Engineer: The target is an allophanate hydrolase C-terminal domain-containing protein.

Target sequence: MSHDTVLMFVNGQAMSGGPLNDALASARFVGPVRTAPGYRFFSFGDVFPGLAPVRDGGWSVPGEVYEVTYAELRDKLLPREPAELELSVIELEDGRGALSMVCRSYPGSGGQAREITAPGGWREHLGEPAGSR

Starting minibinder: MKPQSLKQLGVLAFAFNQVVKYEERDSPQGQEIANILLEILEGDPDKEELKDKIQEYIDELEAEDEDEAAEVLKKLRKKL

Analyst: Every structure and binding outcome here is a prediction from a modelled interface, not a measurement.

Engineer: What do the binder replacements Val19→Leu, Glu23→Lys and Leu38→Ile do?

Analyst: They are predicted to be neutral. In the binder's first helix, Leu19 gains contact with target Arg74. In the second, Ile38 meets target Tyr70 as leucine does, while loop position 23 still has no steady partner. The starting design remains the baseline.

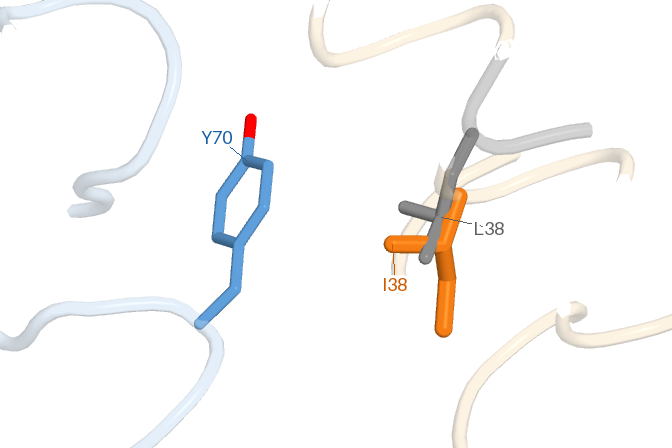
Leu38→Ile beside target Tyr70, with the old side chain gray, the new one orange and target residues blue. Throughout, dashed lines are the polar contacts of just the one model drawn; some don't hold up in repeat predictions, and the text doesn't count them.

Engineer: What about Leu6→Tyr, Leu9→Phe and Asn17→Glu, all in the first helix?

Analyst: This variant is predicted to be strongly deleterious, with no reliable placement on the target. Baseline Leu6 only grazes the surface, but Leu9 nestles against target Val89, Gly97 and Leu99, and Asn17 hydrogen-bonds to the backbone of target Leu87. The rings may crowd the site, and glutamate lacks asparagine's hydrogen-bond donor.

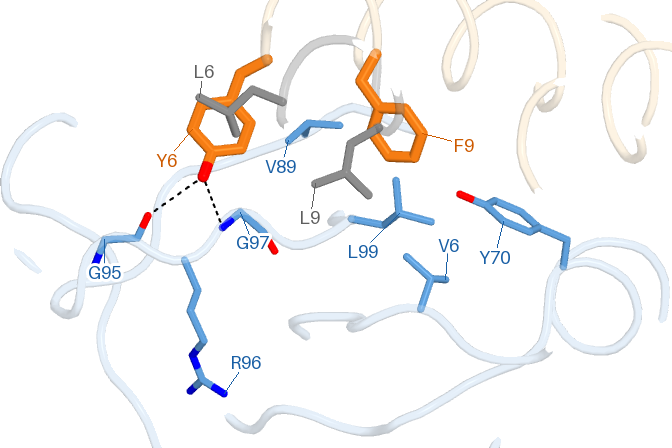
Leu9→Phe and Leu6→Tyr near target Val89, Gly97 and Leu99.

Engineer: And Phe16→Val, Val20→Phe and Asp44→Val?

Analyst: Together they are predicted to be severely damaging, and the binding arrangement becomes uncertain. Baseline Phe16 sits among target Tyr70, Leu73, Arg74, Leu78 and Leu87, a space valine probably underfills. Binder Val20 also meets target Leu78, where a ring might not fit. The binder's loop residue Asp44 makes little contact.

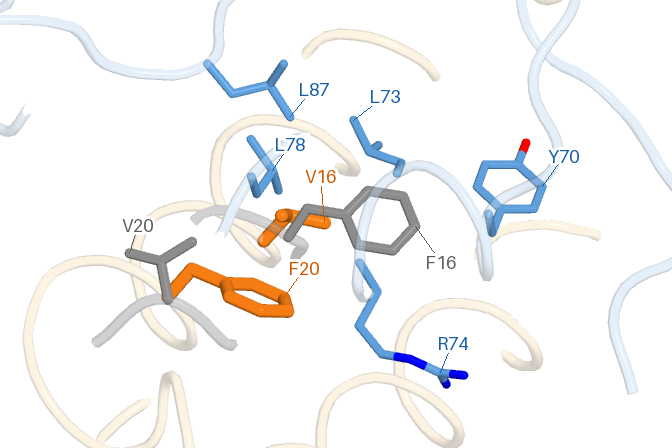
Phe16→Val and Val20→Phe near target Tyr70, Leu78 and Leu87.

Engineer: How do Leu9→Val, Leu12→Val and Ala13→Gly fare?

Analyst: They are predicted to be highly deleterious, leaving no dependable complex. Alongside the Leu9 contacts, baseline Leu12 meets target Val6, Tyr70 and Leu99, and Ala13 meets target Leu87 and Ser88. Shrinking them all likely leaves gaps, and glycine can destabilize a helix.

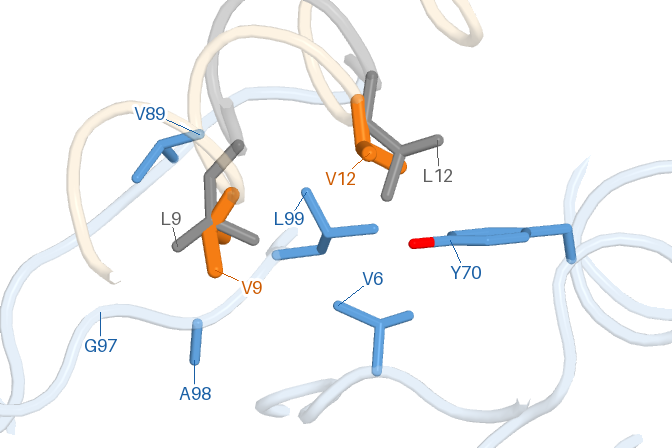
Leu9→Val and Leu12→Val near target Val6, Tyr70, Val89 and Leu99.

Engineer: Suppose Leu9→Val comes with Met1→Arg and Asp44→Leu.

Analyst: That is predicted to be very damaging, with the binder's position unresolved. Its Met1 and Asp44 only brush the target in the baseline, so suspicion falls on the shorter side chain at position 9, though that replacement is not isolated.

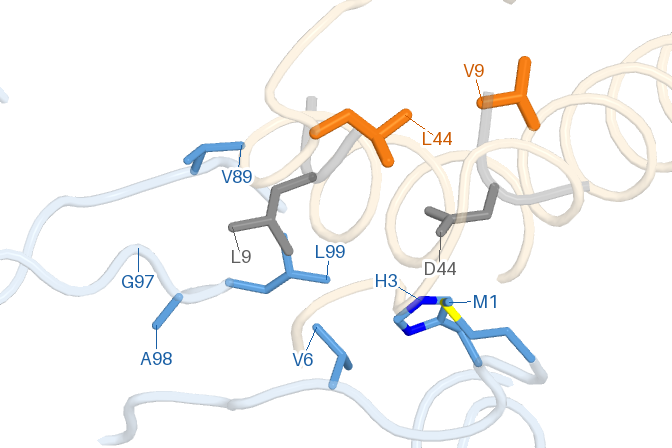
Leu9→Val and Asp44→Leu, overlaid on the baseline pose, with target Met1, His3, Val89 and Leu99.

Engineer: What happens with Leu12→Phe, Glu23→Pro and Leu38→Met?

Analyst: The set is predicted to be strongly deleterious, and no trustworthy interface emerges. Baseline Leu12 and Leu38 both lean on target Tyr70, so reshaping them may spoil the fit around its ring. Proline could also constrain the binder's loop.

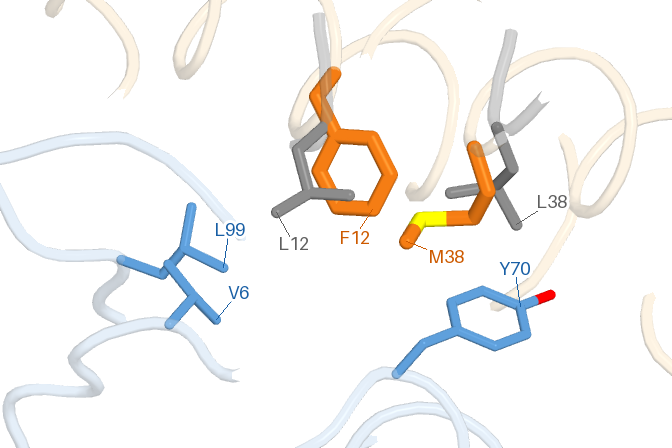
Leu12→Phe and Leu38→Met near target Val6, Tyr70 and Leu99.

Engineer: And Leu9→Asn, Ala13→Asn and Leu38→Lys?

Analyst: These are predicted to be severely damaging, again without a credible placement. Polar or charged groups replace nonpolar ones facing target Val89, Leu87 and Tyr70, respectively. Burying them would probably cost hydration with little compensation.

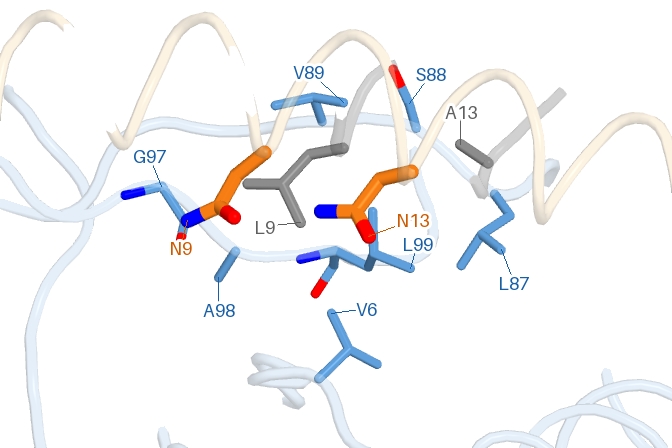
Leu9→Asn and Ala13→Asn, overlaid on the baseline pose, near target Leu87, Ser88, Val89 and Leu99.

Engineer: What of Leu6→Tyr, Leu9→Glu and Phe16→His?

Analyst: The variant is predicted to be highly deleterious, and its contacts are too uncertain to read. Glutamate brings charge to a hydrophobic patch, and histidine is smaller and more polar than phenylalanine. Either could disrupt the first helix's binding face.

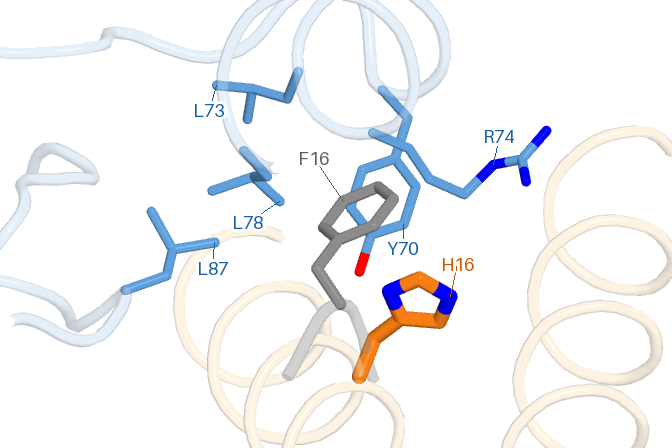
Phe16→His among target Tyr70, Leu73, Arg74, Leu78 and Leu87.

Engineer: How about Pro3→Leu, Leu6→Phe and Val20→Asn?

Analyst: This combination is predicted to be beneficial and becomes the baseline. Leu3, in the binder's opening loop, gains contact with target Leu7. Phe6 lies against target Val89, Glu91, Arg96 and Gly97, a patch leucine only skims, and Asn20 retains contact with target Leu78. Elsewhere, binder Tyr22 reaches target Ala83, and binder Arg25 hydrogen-bonds to the backbone of target Pro79. Broader surface coverage plausibly helps, but no single replacement can take the credit.

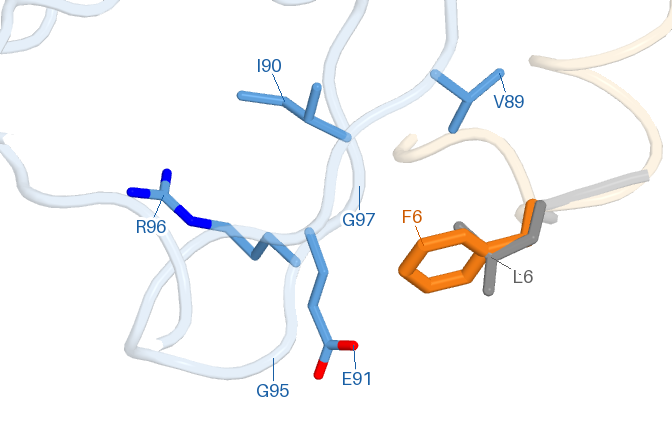
Leu6→Phe beside target Val89, Glu91, Arg96 and Gly97.

Engineer: From there, what do Met1→Asn, Gln4→Asp and Leu38→Ala do?

Analyst: They are predicted to be deleterious. In this baseline, Met1 rests against target Thr5, Val6, Leu7 and Glu67, Gln4 hydrogen-bonds to the backbone of target Thr5, and Leu38 meets target Tyr70. None of the shorter replacements holds a steady contact. The binder shifts, and its Tyr22 and Arg25 interactions disappear too.

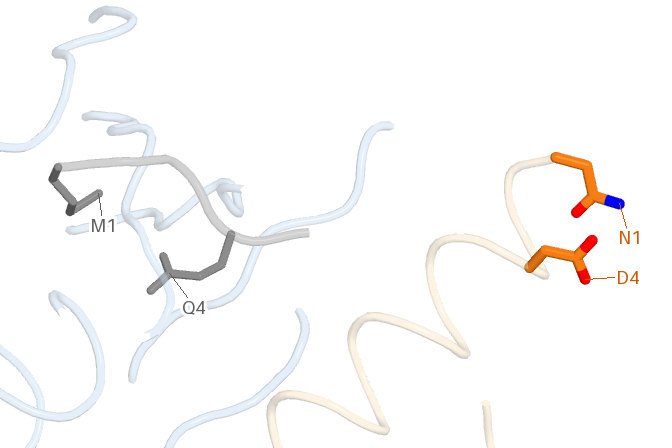
Met1→Asn and Gln4→Asp, with the baseline binder overlaid on the variant's pose.

Engineer: And Gln4→Leu, Leu9→Ile and Tyr22→Glu?

Analyst: That set is predicted to be very damaging, with no convincing bound arrangement. Leucine cannot supply glutamine's side-chain hydrogen bonds, and glutamate replaces the ring beside target Ala83. Isoleucine stays hydrophobic, but branching nearer the backbone may fit poorly against target Val89 and Leu99.

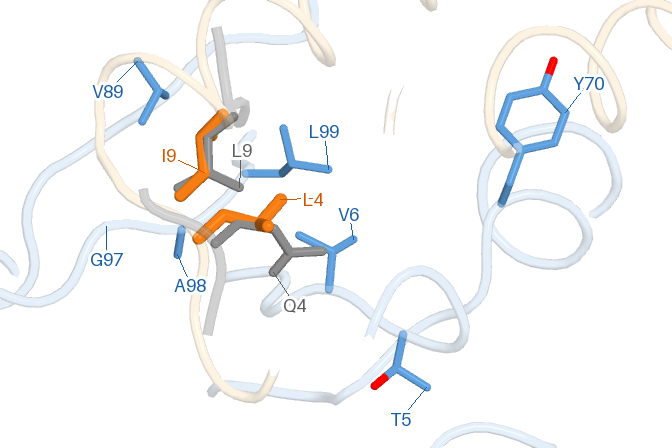
Leu9→Ile and Gln4→Leu near target Thr5, Val89 and Leu99.

Engineer: What comes of Met1→Arg, Leu38→Trp and Glu42→Val?

Analyst: The variant is predicted to be damaging. The second helix gains contacts: Trp38 adds target Arg74, and Val42 meets target Ser2 and Tyr70 while forming a backbone hydrogen bond with target His3. However, binder Arg1 trades methionine's packing for possible repulsion from target Arg28. Binder Leu12 loses target Leu99, and the binder's Tyr22 and Arg25 interactions go. These costs may outweigh the gains.

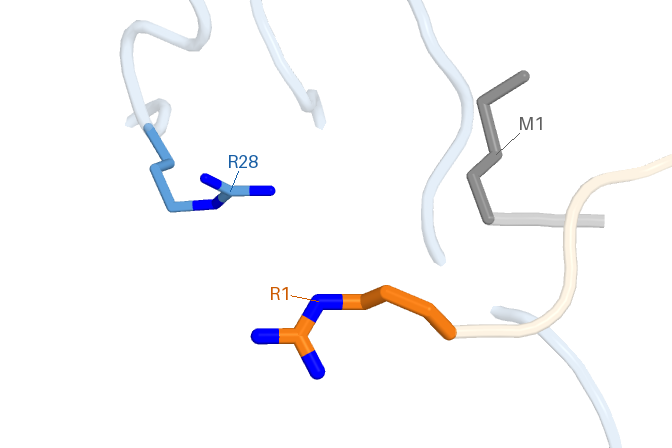
Met1→Arg near target Arg28, with the baseline binder overlaid on the variant's pose.

Engineer: How do Phe6→Met, Tyr22→Leu and Leu38→Val compare?

Analyst: They are predicted to be advantageous, giving a new baseline. Val38 touches target Arg74 as well as Tyr70, and binder Gln4, Leu9 and Asn17 gain packing with target Val6, Ala98 and Leu87, respectively. Yet Met6 retains only target Val89, Leu22 has no steady partner, and binder Leu12 and Arg25 lose target Leu99 and Pro79. These mixed changes do not clearly explain the improvement.

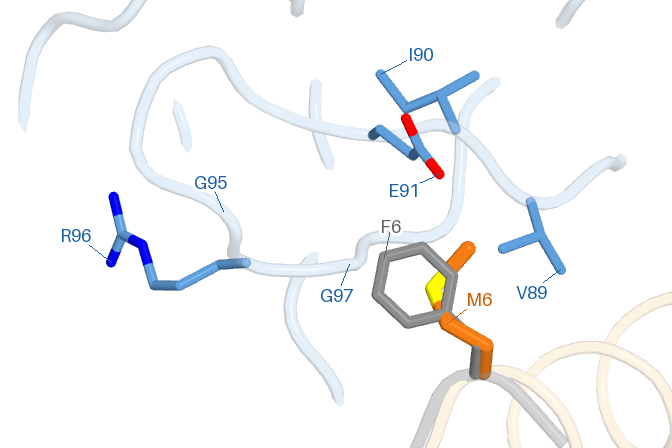
Phe6→Met beside target Val89, Glu91, Arg96 and Gly97.

Engineer: What about Lys2→Tyr, Leu12→His and Leu41→Ile?

Analyst: These are predicted to be strongly deleterious. Ile41 preserves contact with target Tyr70, but His12 scarcely reaches that ring and loses target Val6, suggesting a polar side chain suits this spot poorly. The binder's opening loop also loosens: Tyr2 loses target His3, Leu3 loses target Leu7, and Gln4 loses target Val6 and its hydrogen bond to target Tyr70.

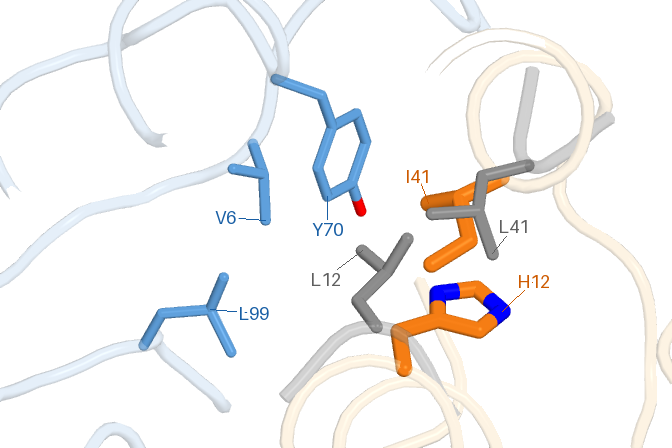
Leu12→His and Leu41→Ile near target Val6, Tyr70 and Leu99.

Engineer: And Met1→Ser, Met6→Phe and Val19→Leu?

Analyst: Together they are predicted to be beneficial, and they join the baseline. Ser1 gives up target Leu7 and Glu67, but Phe6 extends beyond target Val89 to regain Glu91 and Gly97. Leu19 reaches target Arg74, whose long side chain offers nonpolar surface, although the same replacement appears in the earlier neutral variant. Binder Arg25 gains a salt bridge to target Asp75 while approaching the like charge of target Arg74.

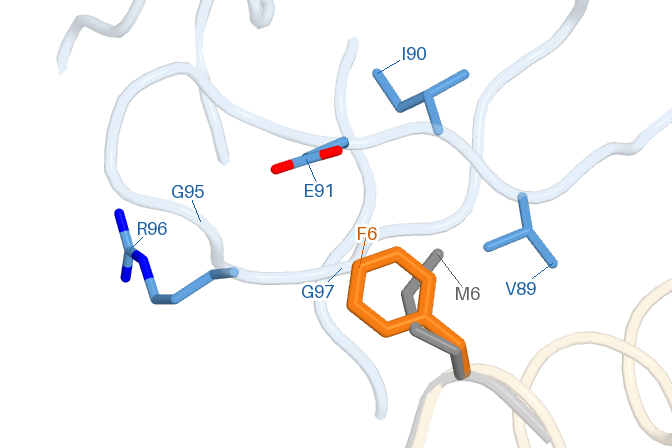
Met6→Phe beside target Val89, Glu91 and Gly97.

Engineer: What do Ala13→Lys, Gln18→Gly and Pro45→Asp give?

Analyst: A variant that is predicted to be severely damaging. Lys13 meets target Ser88 and Val89 instead of Leu87 and Ser88, and the opening loop loses contacts with target His3 and Leu7. Binder positions 18 and 45 have no steady partners either way. Lysine may be too bulky, and glycine may weaken the helix.

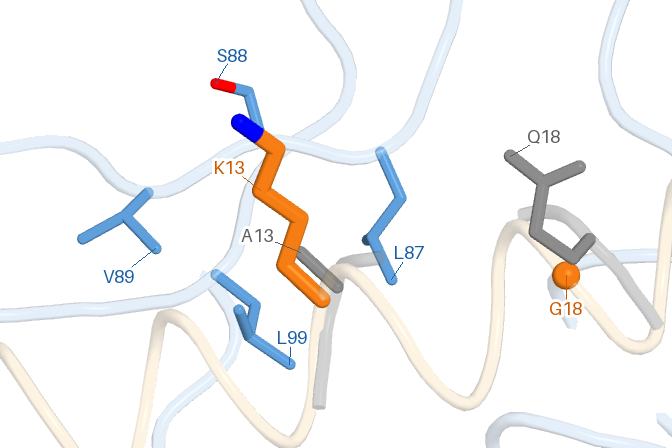
Ala13→Lys and Gln18→Gly, with target Leu87, Ser88, Val89 and Leu99.

Engineer: And if Ala13→Lys and Pro45→Asp come with Leu41→Phe?

Analyst: That too is predicted to be highly deleterious. Lys13 touches target Leu87, Ser88 and Val89, Phe41 keeps target Tyr70, and Ser1 gains a hydrogen bond to target Glu67. But binder Lys2, Leu3 and Leu12 lose interactions with target His3, Leu7 and Val6, respectively. Lysine may disturb the surrounding fit, though both variants also share Pro45→Asp.

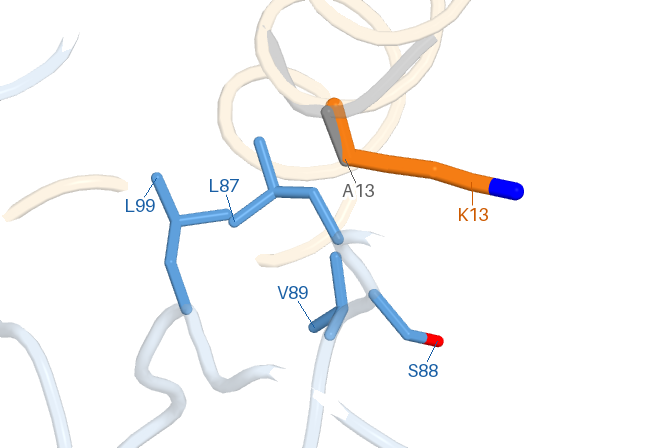
Ala13→Lys near target Leu87, Ser88, Val89 and Leu99.

Engineer: Which design is best overall?

Analyst: The baseline carrying Met1→Ser, Pro3→Leu, Leu6→Phe, Val19→Leu, Val20→Asn, Tyr22→Leu and Leu38→Val. Relative to the start, this set is predicted to be strongly advantageous, with a confidently modelled interface.

Final sequence: SKLQSFKQLGVLAFAFNQLNKLEERDSPQGQEIANILVEILEGDPDKEELKDKIQEYIDELEAEDEDEAAEVLKKLRKKL

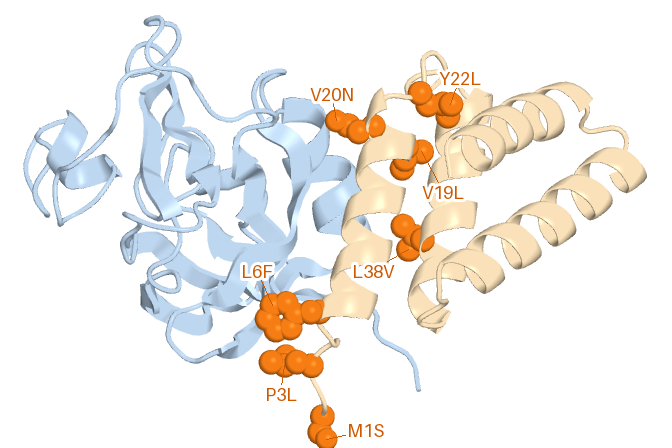
The final complex, with the target pale blue, the binder pale orange and side chains that differ from the start as orange spheres.

Engineer: So what does this target want from a binder?

Analyst: The predictions favor a closely fitted hydrophobic helix face: Leu9 against target Val89 and Leu99, Leu12 against target Val6 and Tyr70, small Ala13 against target Leu87 and Ser88, and aromatic Phe16 among target Tyr70, Leu73, Leu78 and Leu87. Phe6 extends that face toward target Gly97, while the amides of Asn17 and Asn20 hydrogen-bond to the target backbone at Leu87 and Leu78.

Around this core, they favor nonpolar Leu19, Val38 and Leu41 around target Tyr70 and Arg74, and an opening loop with Leu3 on target Leu7 and Gln4 hydrogen-bonding to target Thr5 and Tyr70. They disfavor variants that resize or add polarity at binder positions 9, 12, 13 and 16, or place arginine near target Arg28. Because the replacements come in groups, each single-position preference remains an inference.